The binder covers a broad surface of its target, a transcription activator effector binding protein, taking in several strands and the helices and loops around them. The starting design is a 67-residue minibinder that meets this surface mainly through its first and fourth helices, with further contacts from the third.

Target sequence (possibly a single domain of the protein): MEIKENQELIMENVLSFRGKVTQQQMQDEMMKIGEVIQRIGVQKNGPLTTATFSVEEGSLGQVMDVEILVPLNKRVELPASYTFKPMIKVVHALRARHIGNPAMLPNTINALNDYIVKNNVQVITATYNVIVKDAIREDDVNDMIVDIYLGCNSNNPI

Starting binder: MILFIKFFYDFLKNIYQSPDYKEIKKRFEEAKKNGEDLDEVYKEYLESGDPEEGAFAFFAYIEFSNS

Structure prediction before any mutation:
């Protein structure tokens, strides 16, 4: 587990979806995004990123308030259900790299907690989960790599 | 299919089924309503050193700091 400070997450020409979704709705939306990108004739230009704002138990099961972020290779007009963002920049960030099974995410989170307290960090953003490498099959979870970014207040004590 | 998303939802489901998380979330919600400093509430939970309580506090802190 490695935590790095003073990192930046930069994405350009971003397709953004924002909504409250169940797991199935999230997967359906990611499929729809893939179809839009193909139909318009642009290319994904970096890892898929999600921002998580809240998670609740709703009438439809687990519901996340999320943003799905897909960097593209150029500026394009998007369907009305998506927002084009020329740039997303998360600065002064903590980055934690999680390698392997997401069931071990508590270890990564506790490392972030320890870092935040030790260094008096003020987190000012949602979590940004950069899917650097997804598993193709459930048997291959050890191949997964997810970077967790937290944007922080720039507190530089003199 | 994005397998990370499936596993992430499974992970969060286990957290949100914990009675302790519901109490921590309620504390953060009340703190936000009352104008309390959420950073201080978060730090108080981390003083216990309990890893599961810390994970619960982390997700509640992020949620209510951005809501």

All structures and binding outcomes here are predicted by computation, and none has been measured. Each mutant carries replacements in the binder and is built on and compared with the current lead, initially the starting design.

I2L+N66T is a far poorer predicted binder. In the starting design, I2 lies against target M30 and hydrogen bonds through its backbone to target Q27, while N66 bonds to the backbone of target T125 and A126. The mutant cannot be placed reliably on the target, so the contacts do not explain the loss.

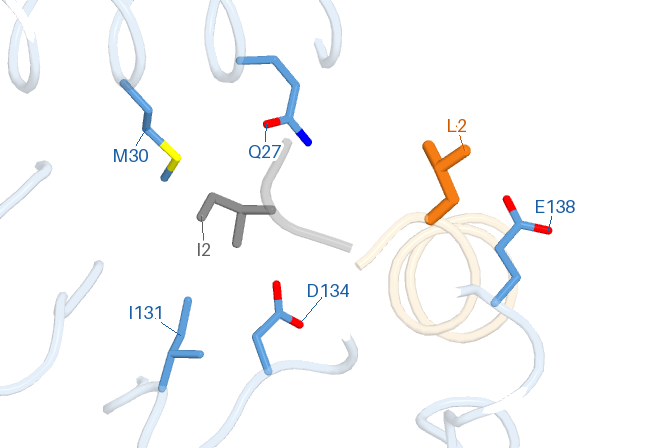
I2L is overlaid on the earlier pose near target Q27, M30 and D134, with the old side chain gray, the new one orange and target residues blue. In every panel, a dashed line is a polar contact in that particular model; some don't hold up in repeat predictions, and the text doesn't count them.

F4P+Y9R+P51Y scores far below the current lead. Binder F4 normally sits among target P102, I131, M144 and V146, Y9 rests on target T22, Q23 and M64, and P51 only grazes the surface. No dependable complex emerges. Proline may disturb the first helix while removing an aromatic anchor, but its effect is not isolated.

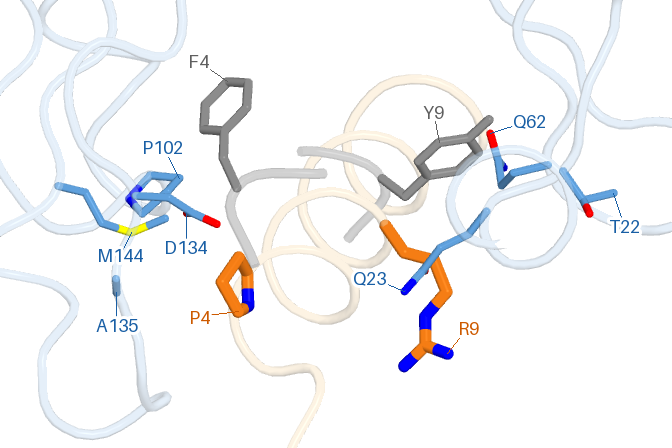
F4P and Y9R are overlaid on the earlier pose near target T22, Q23, P102 and M144.

For L3Y+P51K+A55V, predicted binding is much weaker. Binder L3 lies along target A135, R137 and E138, whereas P51 and A55 make only glancing contact with the target helix bearing I109 and N110. The mutant's position is uncertain, leaving the cause open.

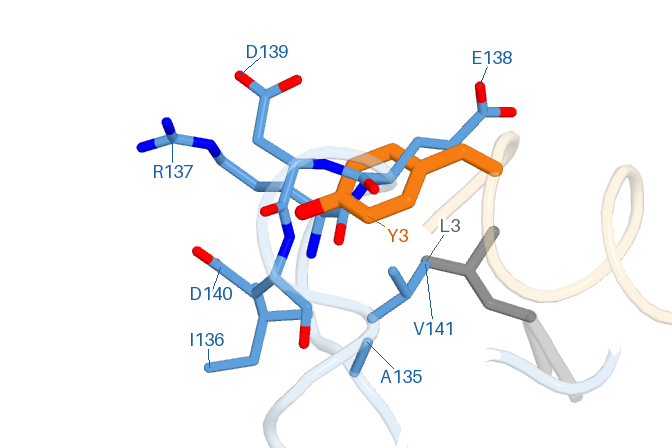
L3Y is overlaid on the earlier pose beside target A135 through V141.

Y16R+Y42W+P51K is computed to be strongly unfavorable. Both tyrosines serve the original interface: Y16 covers target V55, and Y42 hydrogen bonds to target N113 while resting on I116. Tryptophan lacks the hydroxyl and needs more room, which could matter, although there is no trustworthy model of the new contacts.

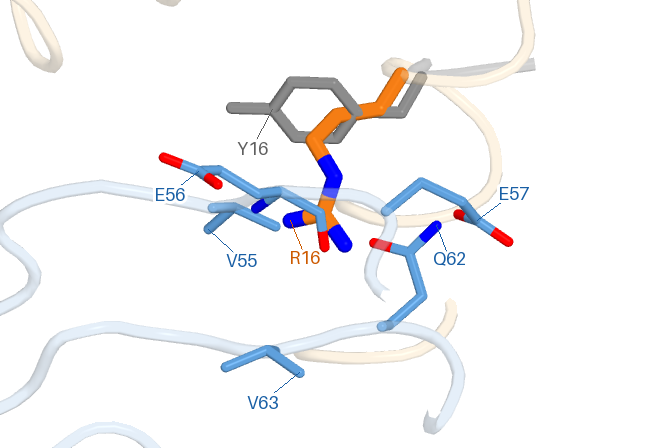
Y16R is overlaid on the earlier pose near target V55, E56, E57 and Q62.

I2S is predicted to bind more tightly and becomes the current lead. Serine keeps the contacts with target Q27 and M30 and adds a hydrogen bond to target D134. Next door, binder L3 trades its backbone bond to D134 for one to target A135 and gains contact with I136 and M144. A small hydroxyl side chain appears to suit this spot beside a carboxylate, outweighing the loss of binder K6's salt bridge to target E138 and binder F4's contact with M144.

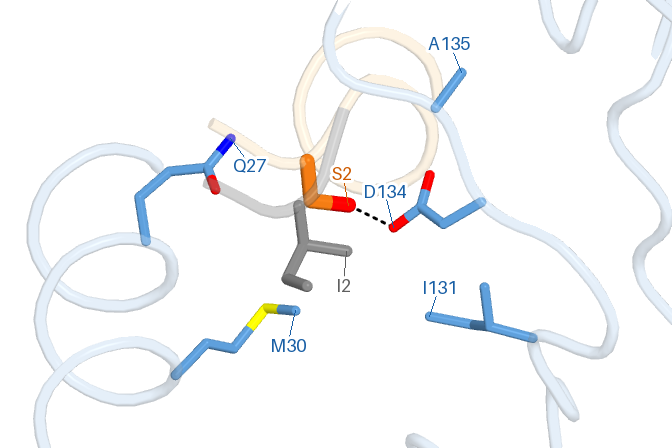
I2S is shown with target Q27, M30, D134 and A135.

F4H+F7E scores far below the current lead. Binder F4 nestles against target N129, I131 and V146, and F7 against target P102. The mutant has no well-defined placement, but these largely nonpolar patches probably offer little compensation for stripping water from histidine and glutamate.

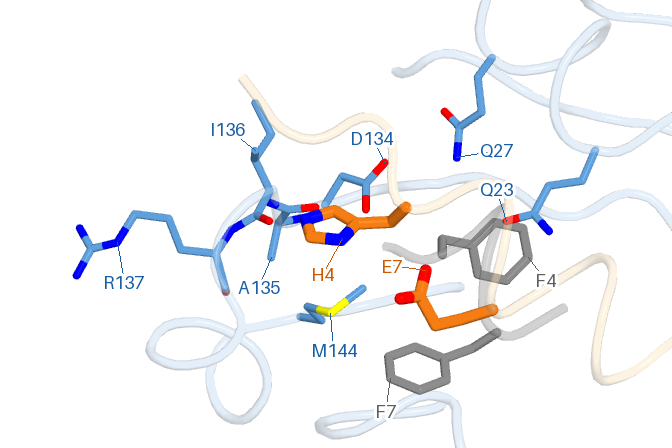
F4H and F7E are overlaid on the earlier pose near target D134, I136 and M144.

I5Y+K13T+P51Q is a poorer predicted binder. Y5 reaches target L48 and I131 and hydrogen bonds to T50, and Q51 bonds to target N107. However, T13 loses a backbone bond to target Q62, and binder Y9 switches its hydrogen bonding from target V21 and T22 to Q62. The larger ring at position 5 may displace the first helix, offsetting the new bonds.

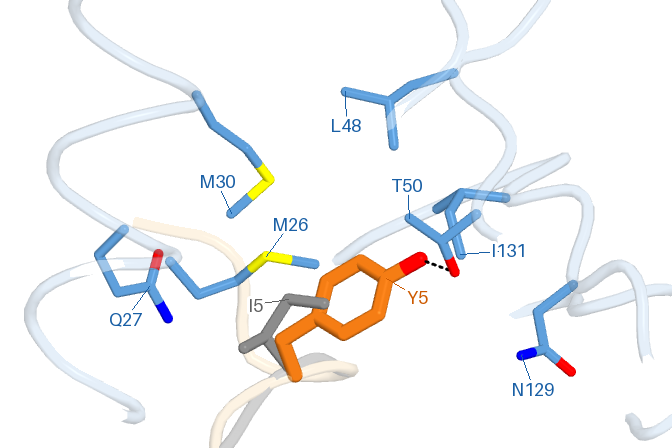
I5Y is shown with target M26, M30, L48, T50 and I131.

With L12Q+Y61W+N66Y, predicted binding is far weaker. In the current lead, L12 touches target V55 and M64, Y61 touches target V123, and N66 bonds to the backbone of target T125. A polar amide may fit poorly beside valine and methionine, but the complex is too uncertain to single out any replacement.

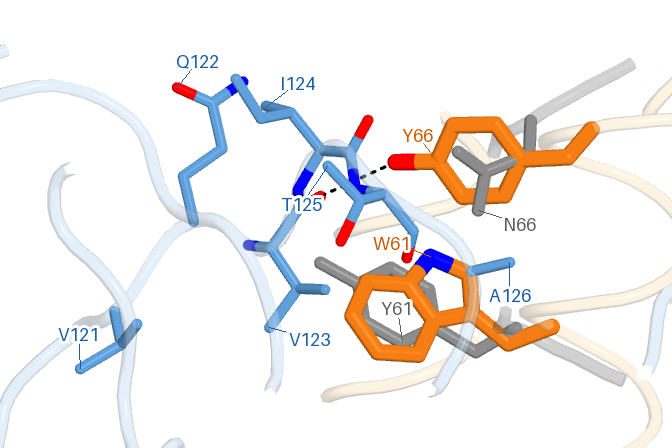
N66Y and Y61W are shown with target V121 through A126.

K6E+L46E is computed to be highly unfavorable. E6 retains little of the lysine's contact with target Q23. E46 still touches target V117 and gains a hydrogen bond to N113, but it brings a negative charge close to target D114. Repulsion there is a plausible contributor.

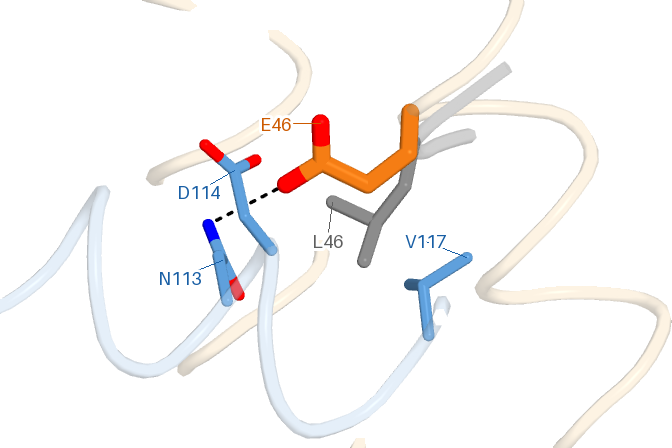
L46E is shown with target N113, D114 and V117.

L3Q+G54L is predicted to bind much more weakly. Q3 preserves most of the leucine's contacts and adds a bond to the backbone of target I136, though it leaves target M144. L54 loses the backbone hydrogen bond that glycine makes to target N113 and merely brushes the surface. A bulky side chain may prevent the fourth helix from approaching closely here.

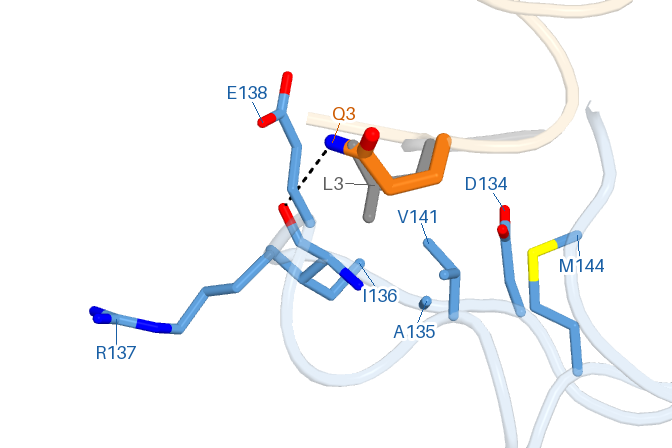
L3Q is shown with target A135, I136, R137, E138 and M144.

Y9F+D39Q+L46V scores above the current lead, and all three replacements are carried forward. F9 gives up the tyrosine's hydrogen bonds to the target backbone but stays against target T22, Q23 and M64, suggesting that the hydroxyl is dispensable. Where D39 hardly reaches the target, Q39 bonds to the backbone of target V121. V46 keeps the leucine's contacts with target N113 and V117. The new bond could account for the gain, but it is not tested alone.

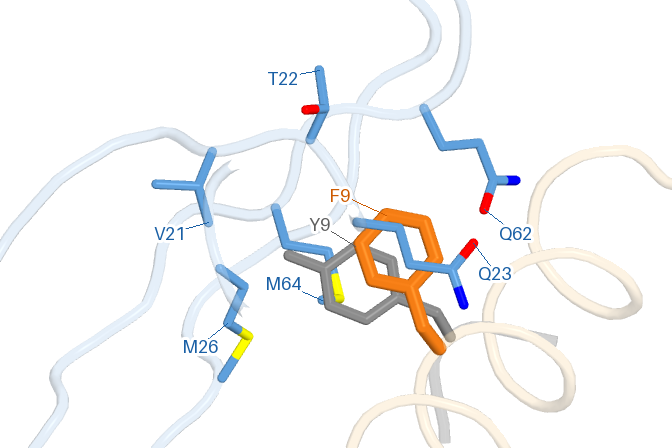
Y9F is shown with target V21, T22, Q23 and M64.

F9Q+Y61A+N66F leaves predicted binding about the same and is not retained. Q9 still meets target Q23 and M64, and A61 sacrifices only marginal contacts. F66 exchanges a hydrogen bond to the backbone of target T125 for packing along V123, I124 and T125. These positions may be tolerant, or gains and losses may cancel.

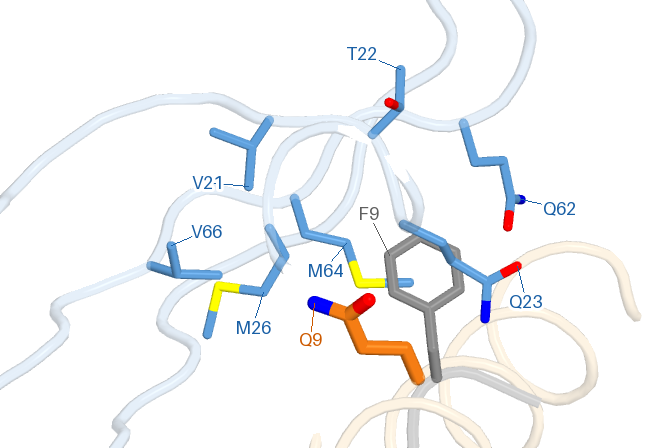
F9Q is shown with target T22, Q23, M26 and M64.

D50S is computed to be roughly neutral, so the current lead stands. Neither side chain makes lasting contact with the target from this loop, consistent with the lack of effect.

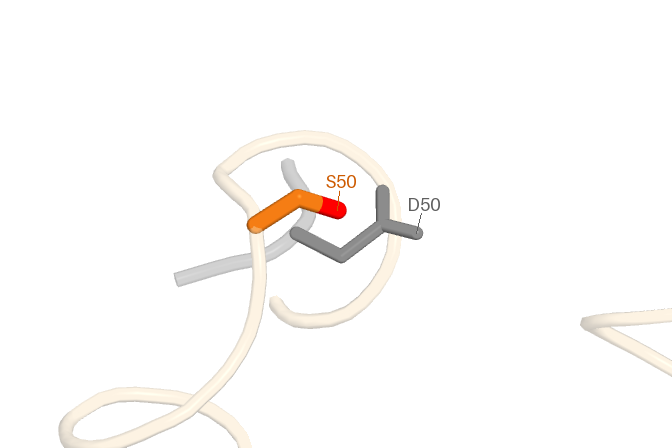
D50S is shown with no target residue near enough to draw.

E47V scores about level with the current lead and is set aside. Valine loosens the glutamate's contact with target V117, while binder M1 and Y61 pick up contacts with target Q27 and V123, respectively. Packing at position 47 seems to contribute little.

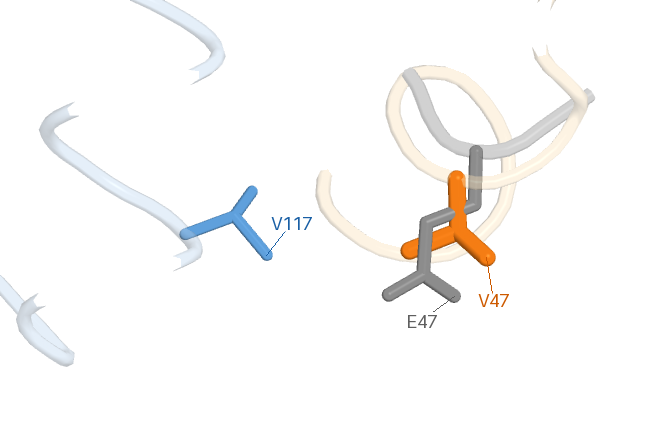
E47V is shown with target V117.

For Y16K+Y42L, predicted binding is weaker. K16 keeps contact with target V55, extends to E56, E57 and Q62, and bonds to the E56 backbone. L42 touches target V117 but forfeits the tyrosine's hydrogen bond to N113 and its packing against N113 and I116. That loss may outweigh the lysine's wider reach.

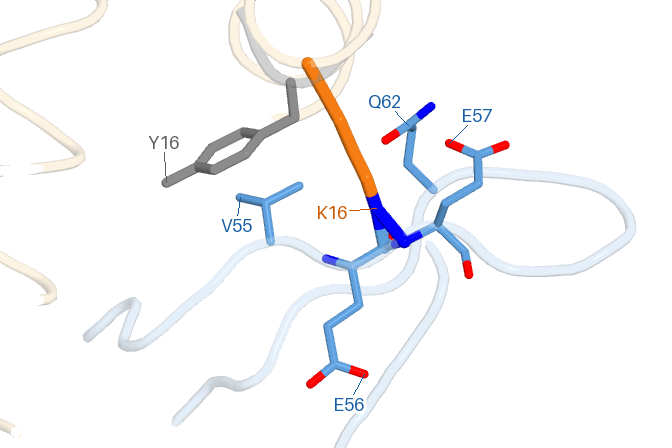
Y16K is shown with target V55, E56, E57 and Q62.

V46Y+N66D is a much poorer predicted binder. Y46 keeps its target neighbors and adds a hydrogen bond to D114. D66, however, loses the bond to the backbone of target T125, and binder F58 parts from target T127. Unlike asparagine, aspartate cannot donate a side-chain hydrogen bond. Yet the neutral mutant containing F66 also lacks this bond, so the likelier costs are the charge, the absence of compensating packing, or the bulk of Y46.

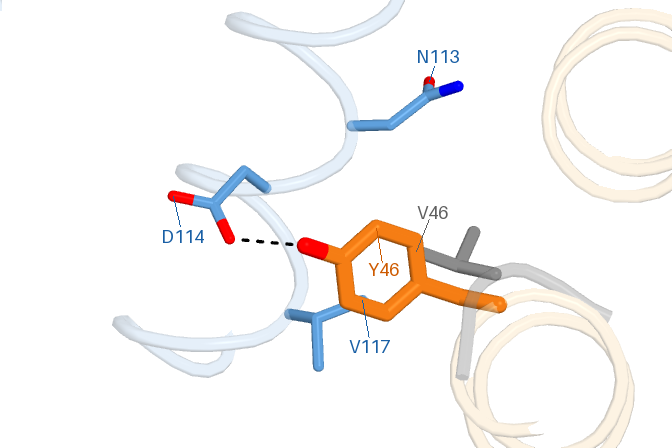
V46Y is shown with target N113, D114 and V117.

L12Y+A55V is computed to be favorable, and both replacements are kept. Y12 holds the leucine's place against target V55 and M64. Binder V55 settles onto target P106 and I109, where alanine makes scant contact, probably filling a small hydrophobic gap. Binder F7 also gains contact with target V141, and the backbone of binder P51 bonds to target N110. The earlier loss with L3Y+P51K+A55V may therefore reflect the accompanying replacements or the different background.

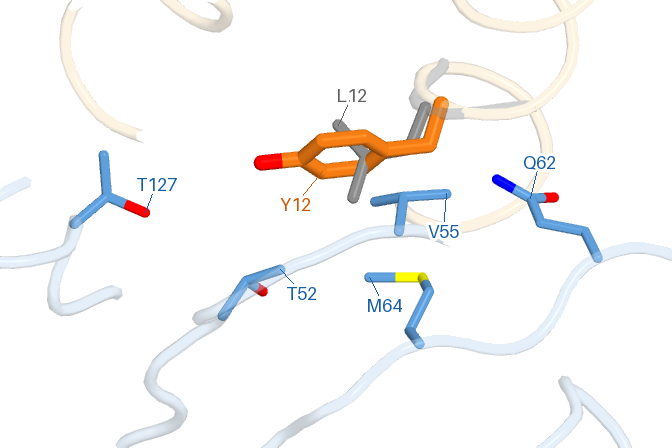
L12Y is shown with target T52, V55, Q62 and M64.

The best design overall is this last mutant, I2S+Y9F+L12Y+D39Q+L46V+A55V relative to the start. It is a far better predicted binder than the starting design, and its interface is modelled with confidence.

Final binder: MSLFIKFFFDFYKNIYQSPDYKEIKKRFEEAKKNGEDLQEVYKEYVESGDPEEGVFAFFAYIEFSNS

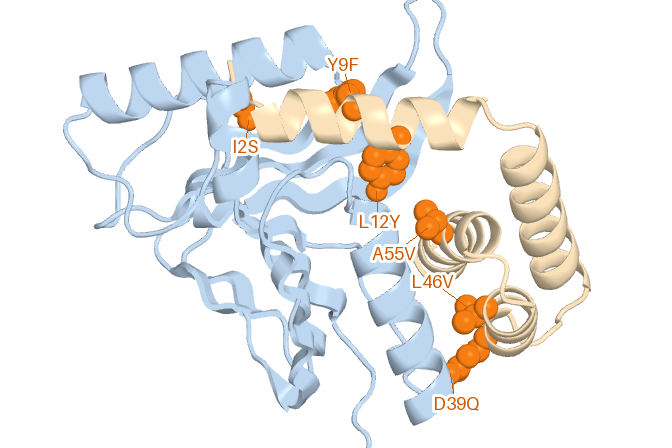
The final complex is shown with the target pale blue, the binder pale orange and side chains that differ from the start as orange spheres.

The predictions favor a binder with a nonpolar, largely aromatic face on its first helix: F4 against target I131 and V146, I5 against target M26 and M30, F7 against target P102, and F8, F9 and Y12 around target M64. At the start of this face, they favor a small polar side chain that can bond to target D134, with S2 the only gain traced to a single replacement. Along the target helix from P106 to V117, the preferred binder has a hydrogen-bonding tyrosine at 42, compact nonpolar residues at 46 and 55, and glycine at 54, while F58 and F59 cover target I109. Neutral amides at binder positions 39 and 66 reach the target backbone at V121 and T125.

The changes to avoid are less certain, since they come from combined replacements. The predictions disfavor proline or polar residues in place of binder F4 and F7, added bulk at 5 and 54, loss of Y42, and acidic residues at 66 or at 46, beside target D114. Extra hydrogen bonds often accompany weaker predicted binding when established contacts are lost with them. Binder positions 47 and 50 tolerate the replacements tried and appear to carry little of the interface.